The target is an ArpU family phage transcriptional regulator from Bacillota.

Target sequence: MDDIQKKVKSKKIFLKRYRKNNACILRLKNKLYVTESRLKNPKSPSYSSMPKGNPITTEDIIADKYDLENRIEKLTKKGERIKCEIINQIDMIDDPRYCEILESYFIDCLDMDTIADEMGYGKRHVYKLYSEAITRLVIYDSKMPVN

Starting minibinder sequence: MSEKEIIKYRRKAFKLFEKNRKNATPELLFAYRHLIKVIRKLKSGNNSPEEEEKLVEELVKSFAEFLEEVKKVQ

Predicted complex (target, then binder):
């Protein structure tokens, strides 16, 4: 992989952080929904079909709910920091077309077809601008990890 | 204000600016950049209810000022 391809890959990794964080939050929210449903229906057939070990108690389900809520809160706060970091780097790009595409895709989490329709561009043109926008992004923090 | 509404404001501003880009004045460019910064602050999510209210007021004002500058170059 040449230096140009490595830089593009690194910029995409930086930009994808918000989308990845949101995917993690969604998975945890789906687990929380299931956990809350178990609290409302504690006599569900799933409890009666468990063949082994100690039974799952209401206290165990409540603890799992609390853990999920705390993890979601932590990831939500992390997401706000990631969003601000990405927006600040996009803001340094001079061309409004590049900014609009990058923000729409990486912050608003829209797919490219939706972006093309809303901007009034052809799909091929949006993909061309997307590729150009990635190359215009300047990232200095690839050597300074976020803790 | 909902995130969908914020996105609509940004998209409308973008379309109007790009339509008039060839005739843009420094005043139009400044108005567009200021409007976009207000929108991005609203989107950041680090705002108290009081800060958000002030930013929404600034959004309405900034958008009106942007539209006035667009009219001057049309």
């Amino acid at each position: 992989m040449d230096d140009i391809q490595k830089k593009v890959k690194s910029k995409k990794i930086f930009l994808k952080r918000y989308r990845k964080n949101n995917a993690c939050i969604l998975r945890l929210k789906n687990k929380l929904y299931v956990t809350e449903s178990r609290l409302k229906n504690p006599k569900s057939p799933s409890y009666s079909s468990m063949p082994k070990g100690n039974p799952i108690t209401t206290e165990d389900i409540i603890a799992d709910k609390y853990d999920l809520e705390n993890r979601i809160e932590k990831l939500t706060k992390k997401g706000e920091r990631i969003k601000c970091e990405i927006i600040n780097q996009i803001d340094m790009i001079d061309d409004p077309r590049y900014c609009e595409i990058l923000e729409s895709y990486f912050i608003d989490c829209l797919d490219m077809d939706t972006i093309a329709d809303e901007m009034g561009y052809g799909k091929r043109h949006v993909y061309k601008l997307y590729s150009e926008a990635i190359t215009r992004l300047v990232i200095y923090d690839s050597k300074m990890p976020v803790n | 204000m909902s995130e969908k509404e914020i996105i609509k404001y940004r998209r409308k501003a973008f379309k109007l600016f790009e339509k008039n880009r060839k005739n843009a004045t420094p005043e139009l460019l400044f108005a567009y950049r200021h409007l976009i910064k207000v929108i991005r602050k609203l989107k950041s999510g680090n705002n108290s209810p009081e800060e958000e209210e002030k930013l929404v007021e600034e959004l309405v004002k900034s958008f009106a000022e942007f539209l006035e500058e667009v009219k001057k170059v049309q």

Every structure and outcome here is a computed view of the interface, not a laboratory measurement.

The starting design is the first template, the best design so far. Its Lys43 forms salt bridges with target Glu103 and Asp108, touches Ile107 and has a backbone hydrogen bond with Lys83. Does K43E leave binding unchanged?

Result: No, predicted binding falls sharply, and the edit is dropped. The mutant cannot be placed reliably, probably because glutamate repels the acids that lysine attracted.

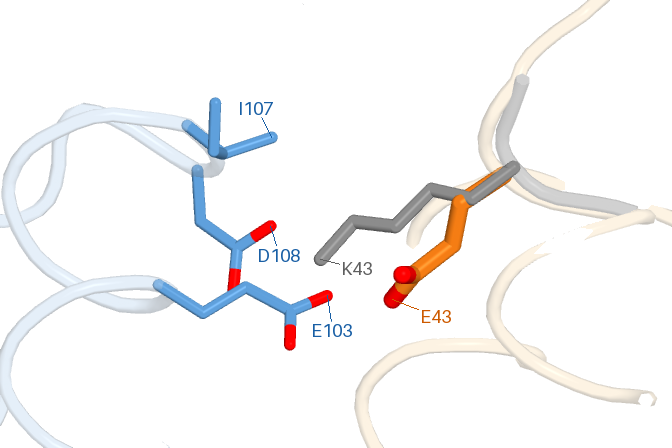
K43E overlaid on the template's pose, with the old side chain gray, the new one orange, and target Glu103, Ile107 and Asp108 blue. Each close-up shows one of several predicted models, with close polar atoms joined by dashes; some don't hold up in repeat predictions, and the text doesn't count them.

Binder Ile7, in the first helix, rests against target Asp108. Is the I7V mutant worse at binding than the template?

Result: No, it is predicted to be about equivalent, and the template stays. Valine still reaches Asp108, so isoleucine's extra carbon seems dispensable. Binder Glu3 also trades its proximity to Asp108 for a salt bridge with target Lys83.

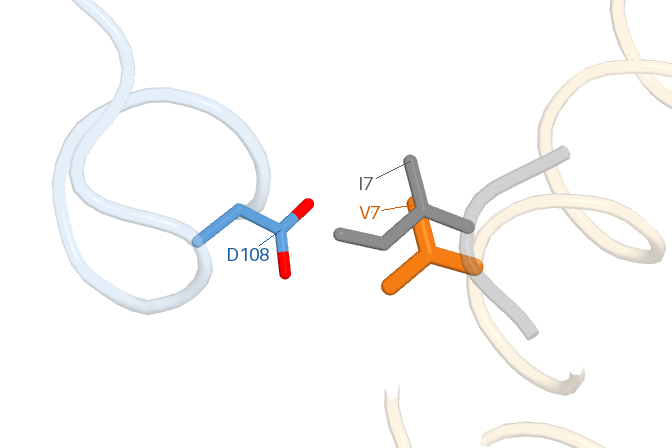
I7V beside target Asp108.

In the binder's second helix, Arg40 lies against target Ile87 and pairs with Asp91 and Glu103. Binder Ser44 grazes target Glu80, Lys83 and Cys84, while Gly45, in the following loop, grazes Glu80. What's the likely effect of R40F+S44Q+G45L?

Result: Likely a large loss in binding, so none is kept. No dependable complex emerges. Losing the arginine's salt bridges is a plausible cause, though the edits are not separated.

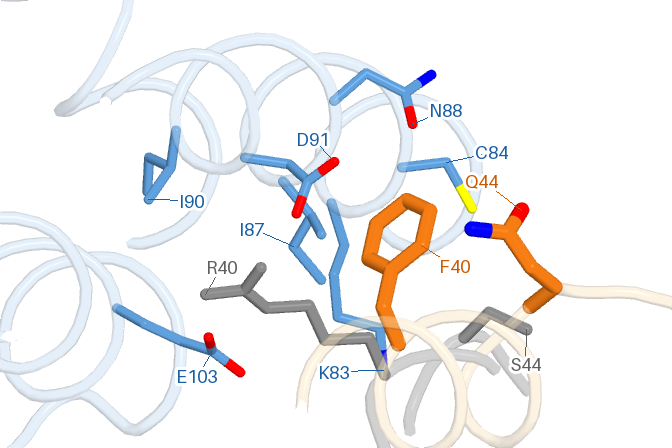
R40F and S44Q near target Lys83, Ile87, Asp91 and Glu103.

Binder Arg11 pairs with target Glu100 and Glu118 and hydrogen-bonds to Ser104, while binder Ile7 and Lys43 both meet target Asp108. Is I7Y+R11S+K43W worth making?

Result: Probably not; binding is predicted to fall steeply, and the template stands. The mutant's placement is uncertain, but removing two positive charges from an acidic surface could explain the fall.

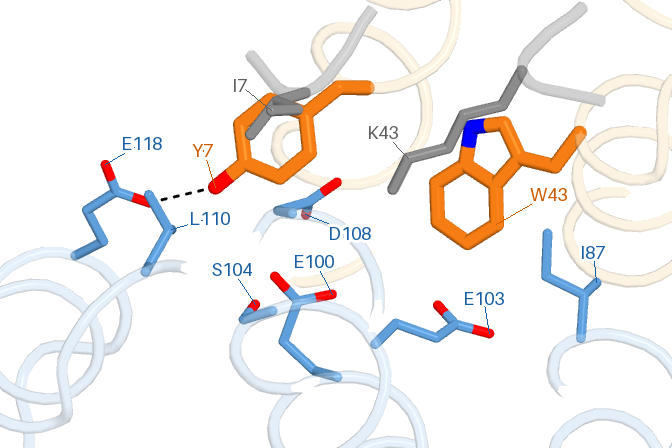
K43W and I7Y near target Ile87, Glu103, Asp108 and Leu110.

Binder Glu18 touches target Arg97, and the binder's loop residue Arg21 sits near that same positive charge. Binder Arg40 bridges target Asp91 and Glu103. Does E18I+R21P+R40K leave binding unchanged?

Result: No, modelled binding drops greatly, and the edits are discarded. There are no trustworthy contacts to interpret. Proline might distort the loop, or lysine might fail to replace arginine.

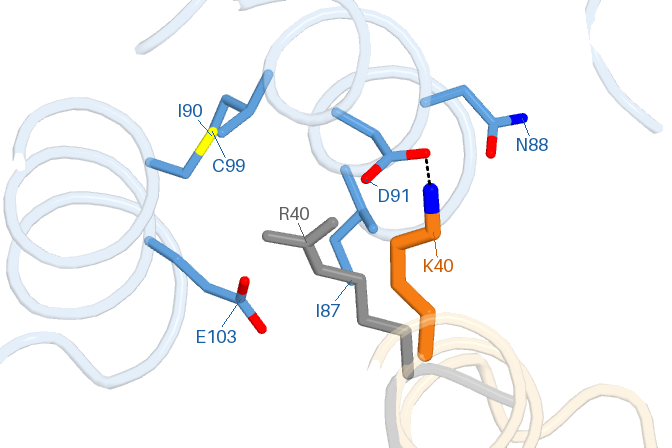
R40K near target Ile87, Asp91 and Glu103.

Binder Glu3, early in the first helix, lies close to the like charge of target Asp108. Is the E3Y mutant worse at binding than the template?

Result: Yes, it is predicted to be worse, so Glu3 stays. Tyrosine touches and hydrogen-bonds to Asp108, while binder Arg11 loses its packing against target Glu100. That loss may outweigh the local gain, but the contacts do not settle it.

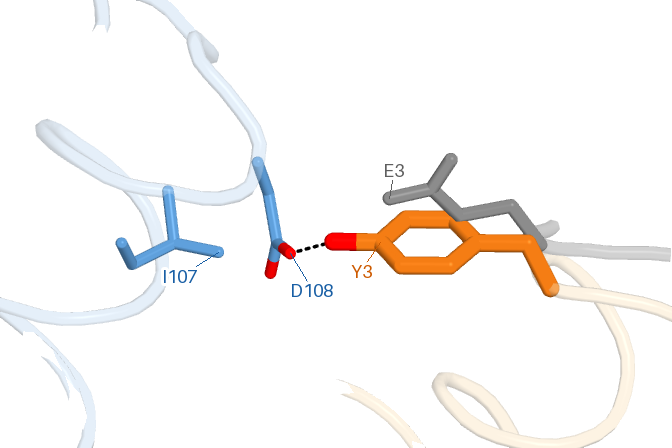
E3Y beside target Ile107 and Asp108.

From the first helix, binder Arg10 forms salt bridges with target Glu100, Glu103 and Asp108 and a hydrogen bond with Ser104. What's the likely effect of R10K?

Result: A large predicted loss, with no reliable bound arrangement, so Arg10 stays. Charge alone appears insufficient: arginine's broad guanidinium group can engage several partners that lysine's single amine may not span.

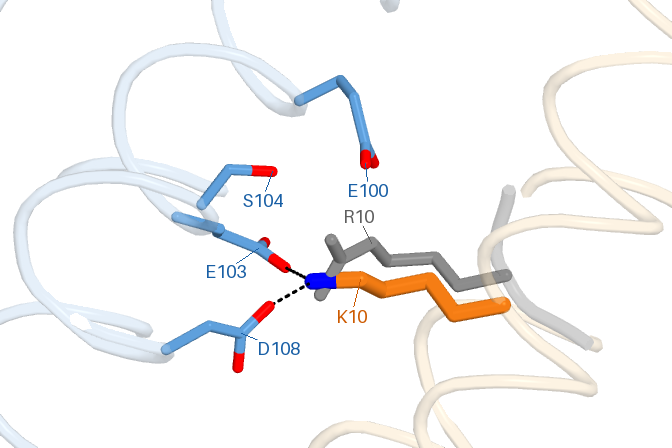
R10K among target Glu100, Glu103, Ser104 and Asp108.

Binder Phe14 nestles among target Pro96, Arg97, Glu100 and Met119. Binder Glu18 also touches Arg97, and binder Gly45 skims target Glu80. Is F14L+E18R+G45E worth making?

Result: Probably not; binding is predicted to fall sharply, and the template holds. The mutant's position is unresolved. Leucine may fill the phenylalanine's space poorly, and arginine may repel Arg97, but neither effect is isolated.

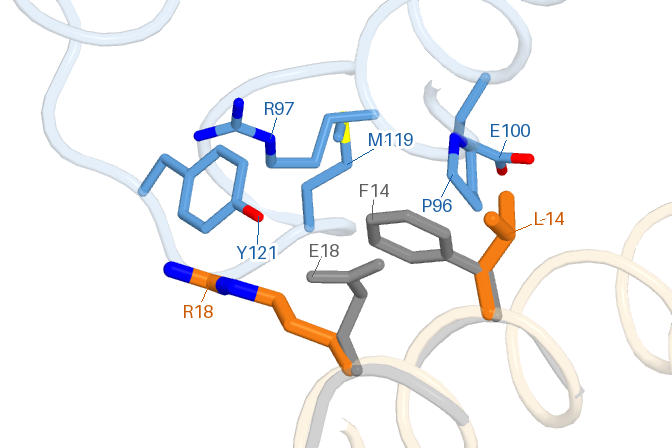
F14L and E18R overlaid on the template's pose, near target Pro96, Arg97 and Met119.

Binder Lys15 hydrogen-bonds to the backbone of target Glu118 and touches Met119. Binder Glu18 and Tyr32 lean on target Arg97 and Pro96, respectively. Does K15E+E18L+Y32W leave binding unchanged?

Result: No, expected binding is far lower, and nothing is carried forward. Without a credible complex the cause is unclear, although a new acid near target Glu118 could contribute.

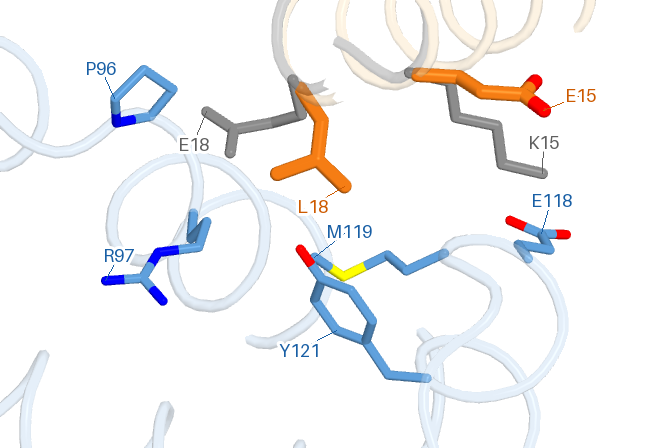
E18L and K15E overlaid on the template's pose, near target Arg97, Glu118 and Met119.

Binder Arg40 lies along target Ile87 and links Asp91 with Glu103. Is the mutant with R40K alone worse at binding than the template?

Result: Yes, it is predicted to be far worse and cannot be positioned with confidence, so Arg40 stays. Arginine's reach and hydrogen-bonding geometry probably matter here too. This edit could suffice to explain E18I+R21P+R40K, leaving its companions unjudged.

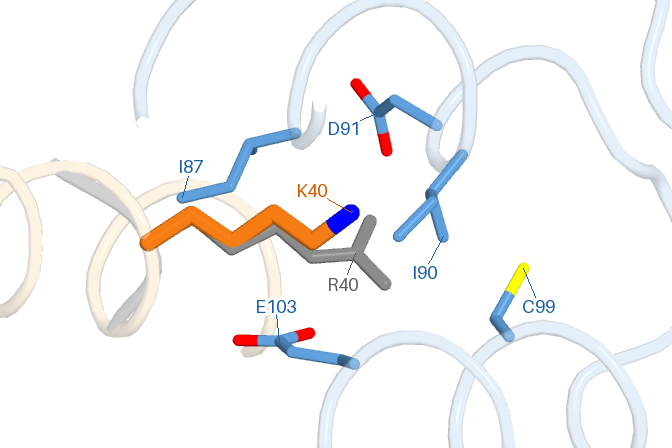
R40K overlaid on the template's pose, near target Ile87, Asp91 and Glu103.

Binder Arg10 engages target Glu100, Glu103, Ser104 and Asp108. Is R10N worth making?

Result: Probably not; a large fall in binding is predicted, with no convincing placement, and Arg10 is retained. Asparagine can form hydrogen bonds, but it is neutral and presumably too short to span this cluster.

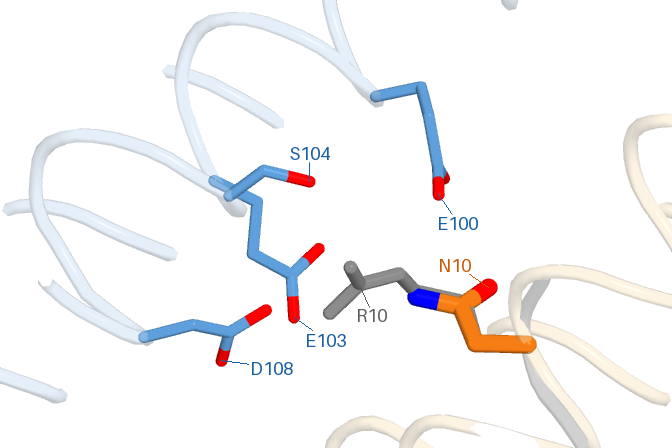
R10N overlaid on the template's pose, among target Glu100, Glu103, Ser104 and Asp108.

Binder Lys8 has no lasting contact with the target, and binder Arg21 sits near target Arg97. Binder Ser44 brushes target Glu80, Lys83 and Cys84. Does K8R+R21E+S44A leave binding unchanged?

Result: No, predicted binding rises greatly, and this mutant becomes the template. On the binder, Arg8 still lacks a steady partner, Glu21 lightly meets target Arg97, and Ala44 adds a glancing contact with target Ile87. Binder Glu18 now touches and hydrogen-bonds to target Tyr121. Relief of repulsion at Arg97 is a reasonable explanation, but no single edit can be credited.

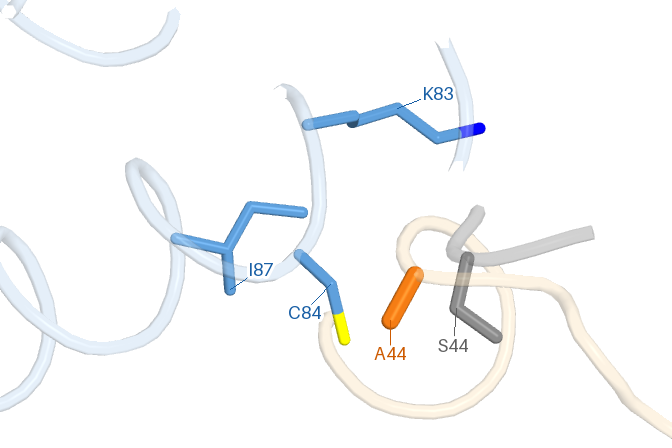
S44A beside target Lys83, Cys84 and Ile87.

In this template, binder Lys43 rests on target Glu103, pairs with it and Asp108, and has a backbone hydrogen bond with Lys83. What's the likely effect of K43R?

Result: A predicted gain in binding, so the edit joins the template. Arginine keeps the salt bridges and hydrogen bond but now rests on target Ile107, while binder Glu3 gains a salt bridge with target Lys83. The longer, flatter side chain may fit better while preserving the charge.

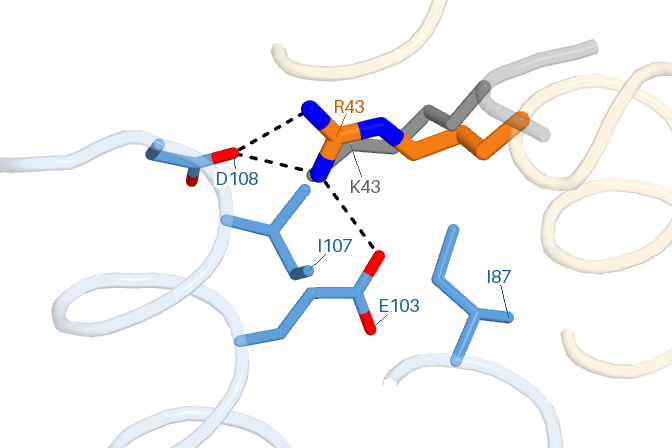
K43R among target Ile87, Glu103, Ile107 and Asp108.

Binder Glu18 now forms a salt bridge with target Arg97 and a hydrogen bond with Tyr121. Is E18W worth making?

Result: Probably not; binding is predicted to fall steeply, so Glu18 stays. Tryptophan lies against target Pro96 and Arg97 but gives up both polar links. Packing is also lost between binder Ile7 and target Asp108, and between binder Arg10 and Arg11 and target Glu100, suggesting that the bulky ring shifts the helix.

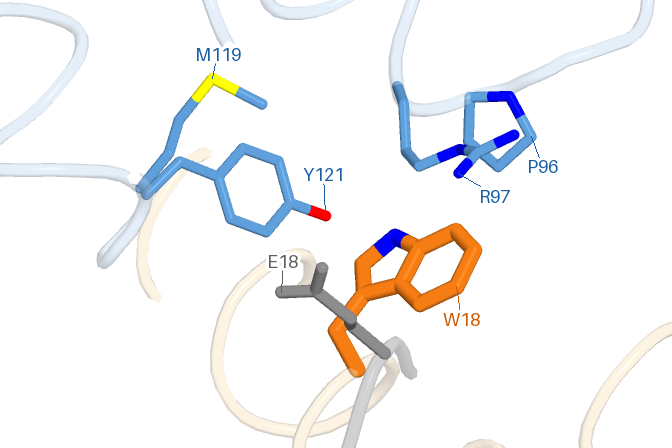
E18W near target Pro96, Arg97, Met119 and Tyr121.

Binder Phe14 contacts target Pro96, Arg97, Glu100 and Met119. Binder Phe17 also touches Pro96, and binder Glu21 now pairs with Arg97. Does F14W+F17Y+E21F leave binding unchanged?

Result: No, predicted binding goes down, and the template is kept. Binder Trp14 adds contact with target Tyr121 and a hydrogen bond to the Met119 backbone. Binder Tyr17 stays on Pro96, but Phe21 finds no steady partner. Binder Arg10 and Arg11 lose packing against target Glu100, and binder Lys15 loses its hydrogen bond. Together, these losses may outweigh the added contacts.

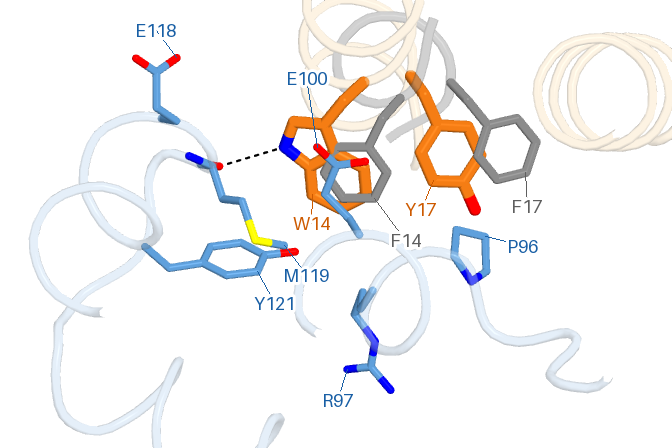
F14W and F17Y near target Pro96, Arg97, Met119 and Tyr121.

Binder Arg10 pairs with target Glu100, Glu103 and Asp108, and binder Arg40 with target Asp91 and Glu103. Binder Ala44 fits against target Cys84 and Ile87. Is the R10Y+R40H+A44L mutant worse at binding than the template?

Result: Yes, it is predicted to be far worse, yields no dependable complex and is set aside. Replacing both arginines probably suffices, given the single edits at those positions, so leucine's effect remains unknown.

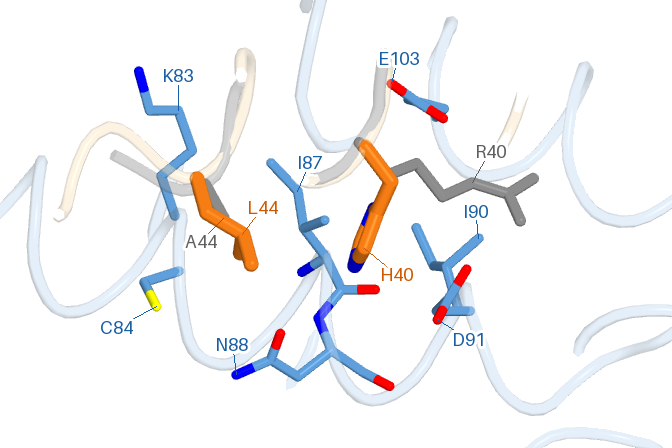
R40H and A44L overlaid on the template's pose, near target Cys84, Ile87, Asp91 and Glu103.

The best design carries K8R+R21E+K43R+S44A. Its interface is modelled confidently, and it is predicted to bind far better than the start.

Final sequence: MSEKEIIRYRRKAFKLFEKNEKNATPELLFAYRHLIKVIRKLRAGNNSPEEEEKLVEELVKSFAEFLEEVKKVQ

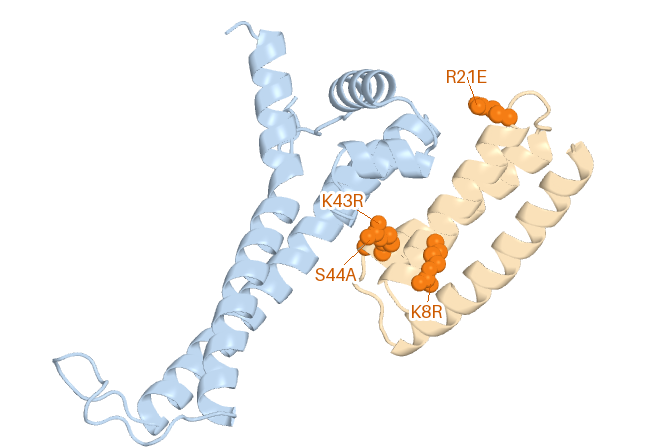
The final complex, with the target pale blue, the binder pale orange and side chains that differ from the start as orange spheres.

The predictions favor arginines at binder positions 10, 40 and 43, facing the target's acidic Asp91, Glu100, Glu103 and Asp108. Lysine fares far worse at 10 and 40, and worse at 43. Near target Arg97 the preferred charge reverses: the best design has glutamates at binder positions 18 and 21, although only 18 is tested alone.

The modelled interface also uses binder Arg11 against target Glu100 and Glu118, binder Phe14, Phe17 and Tyr32 around target Pro96, and a small binder Ala44 against target Cys84 and Ile87, though their separate contributions are untested. Binder position 7 accepts isoleucine or valine. The predictions argue against shortening the key arginines, putting an acid at 43, or exchanging glutamate for tyrosine at 3 or tryptophan at 18, even when the ring makes new contacts.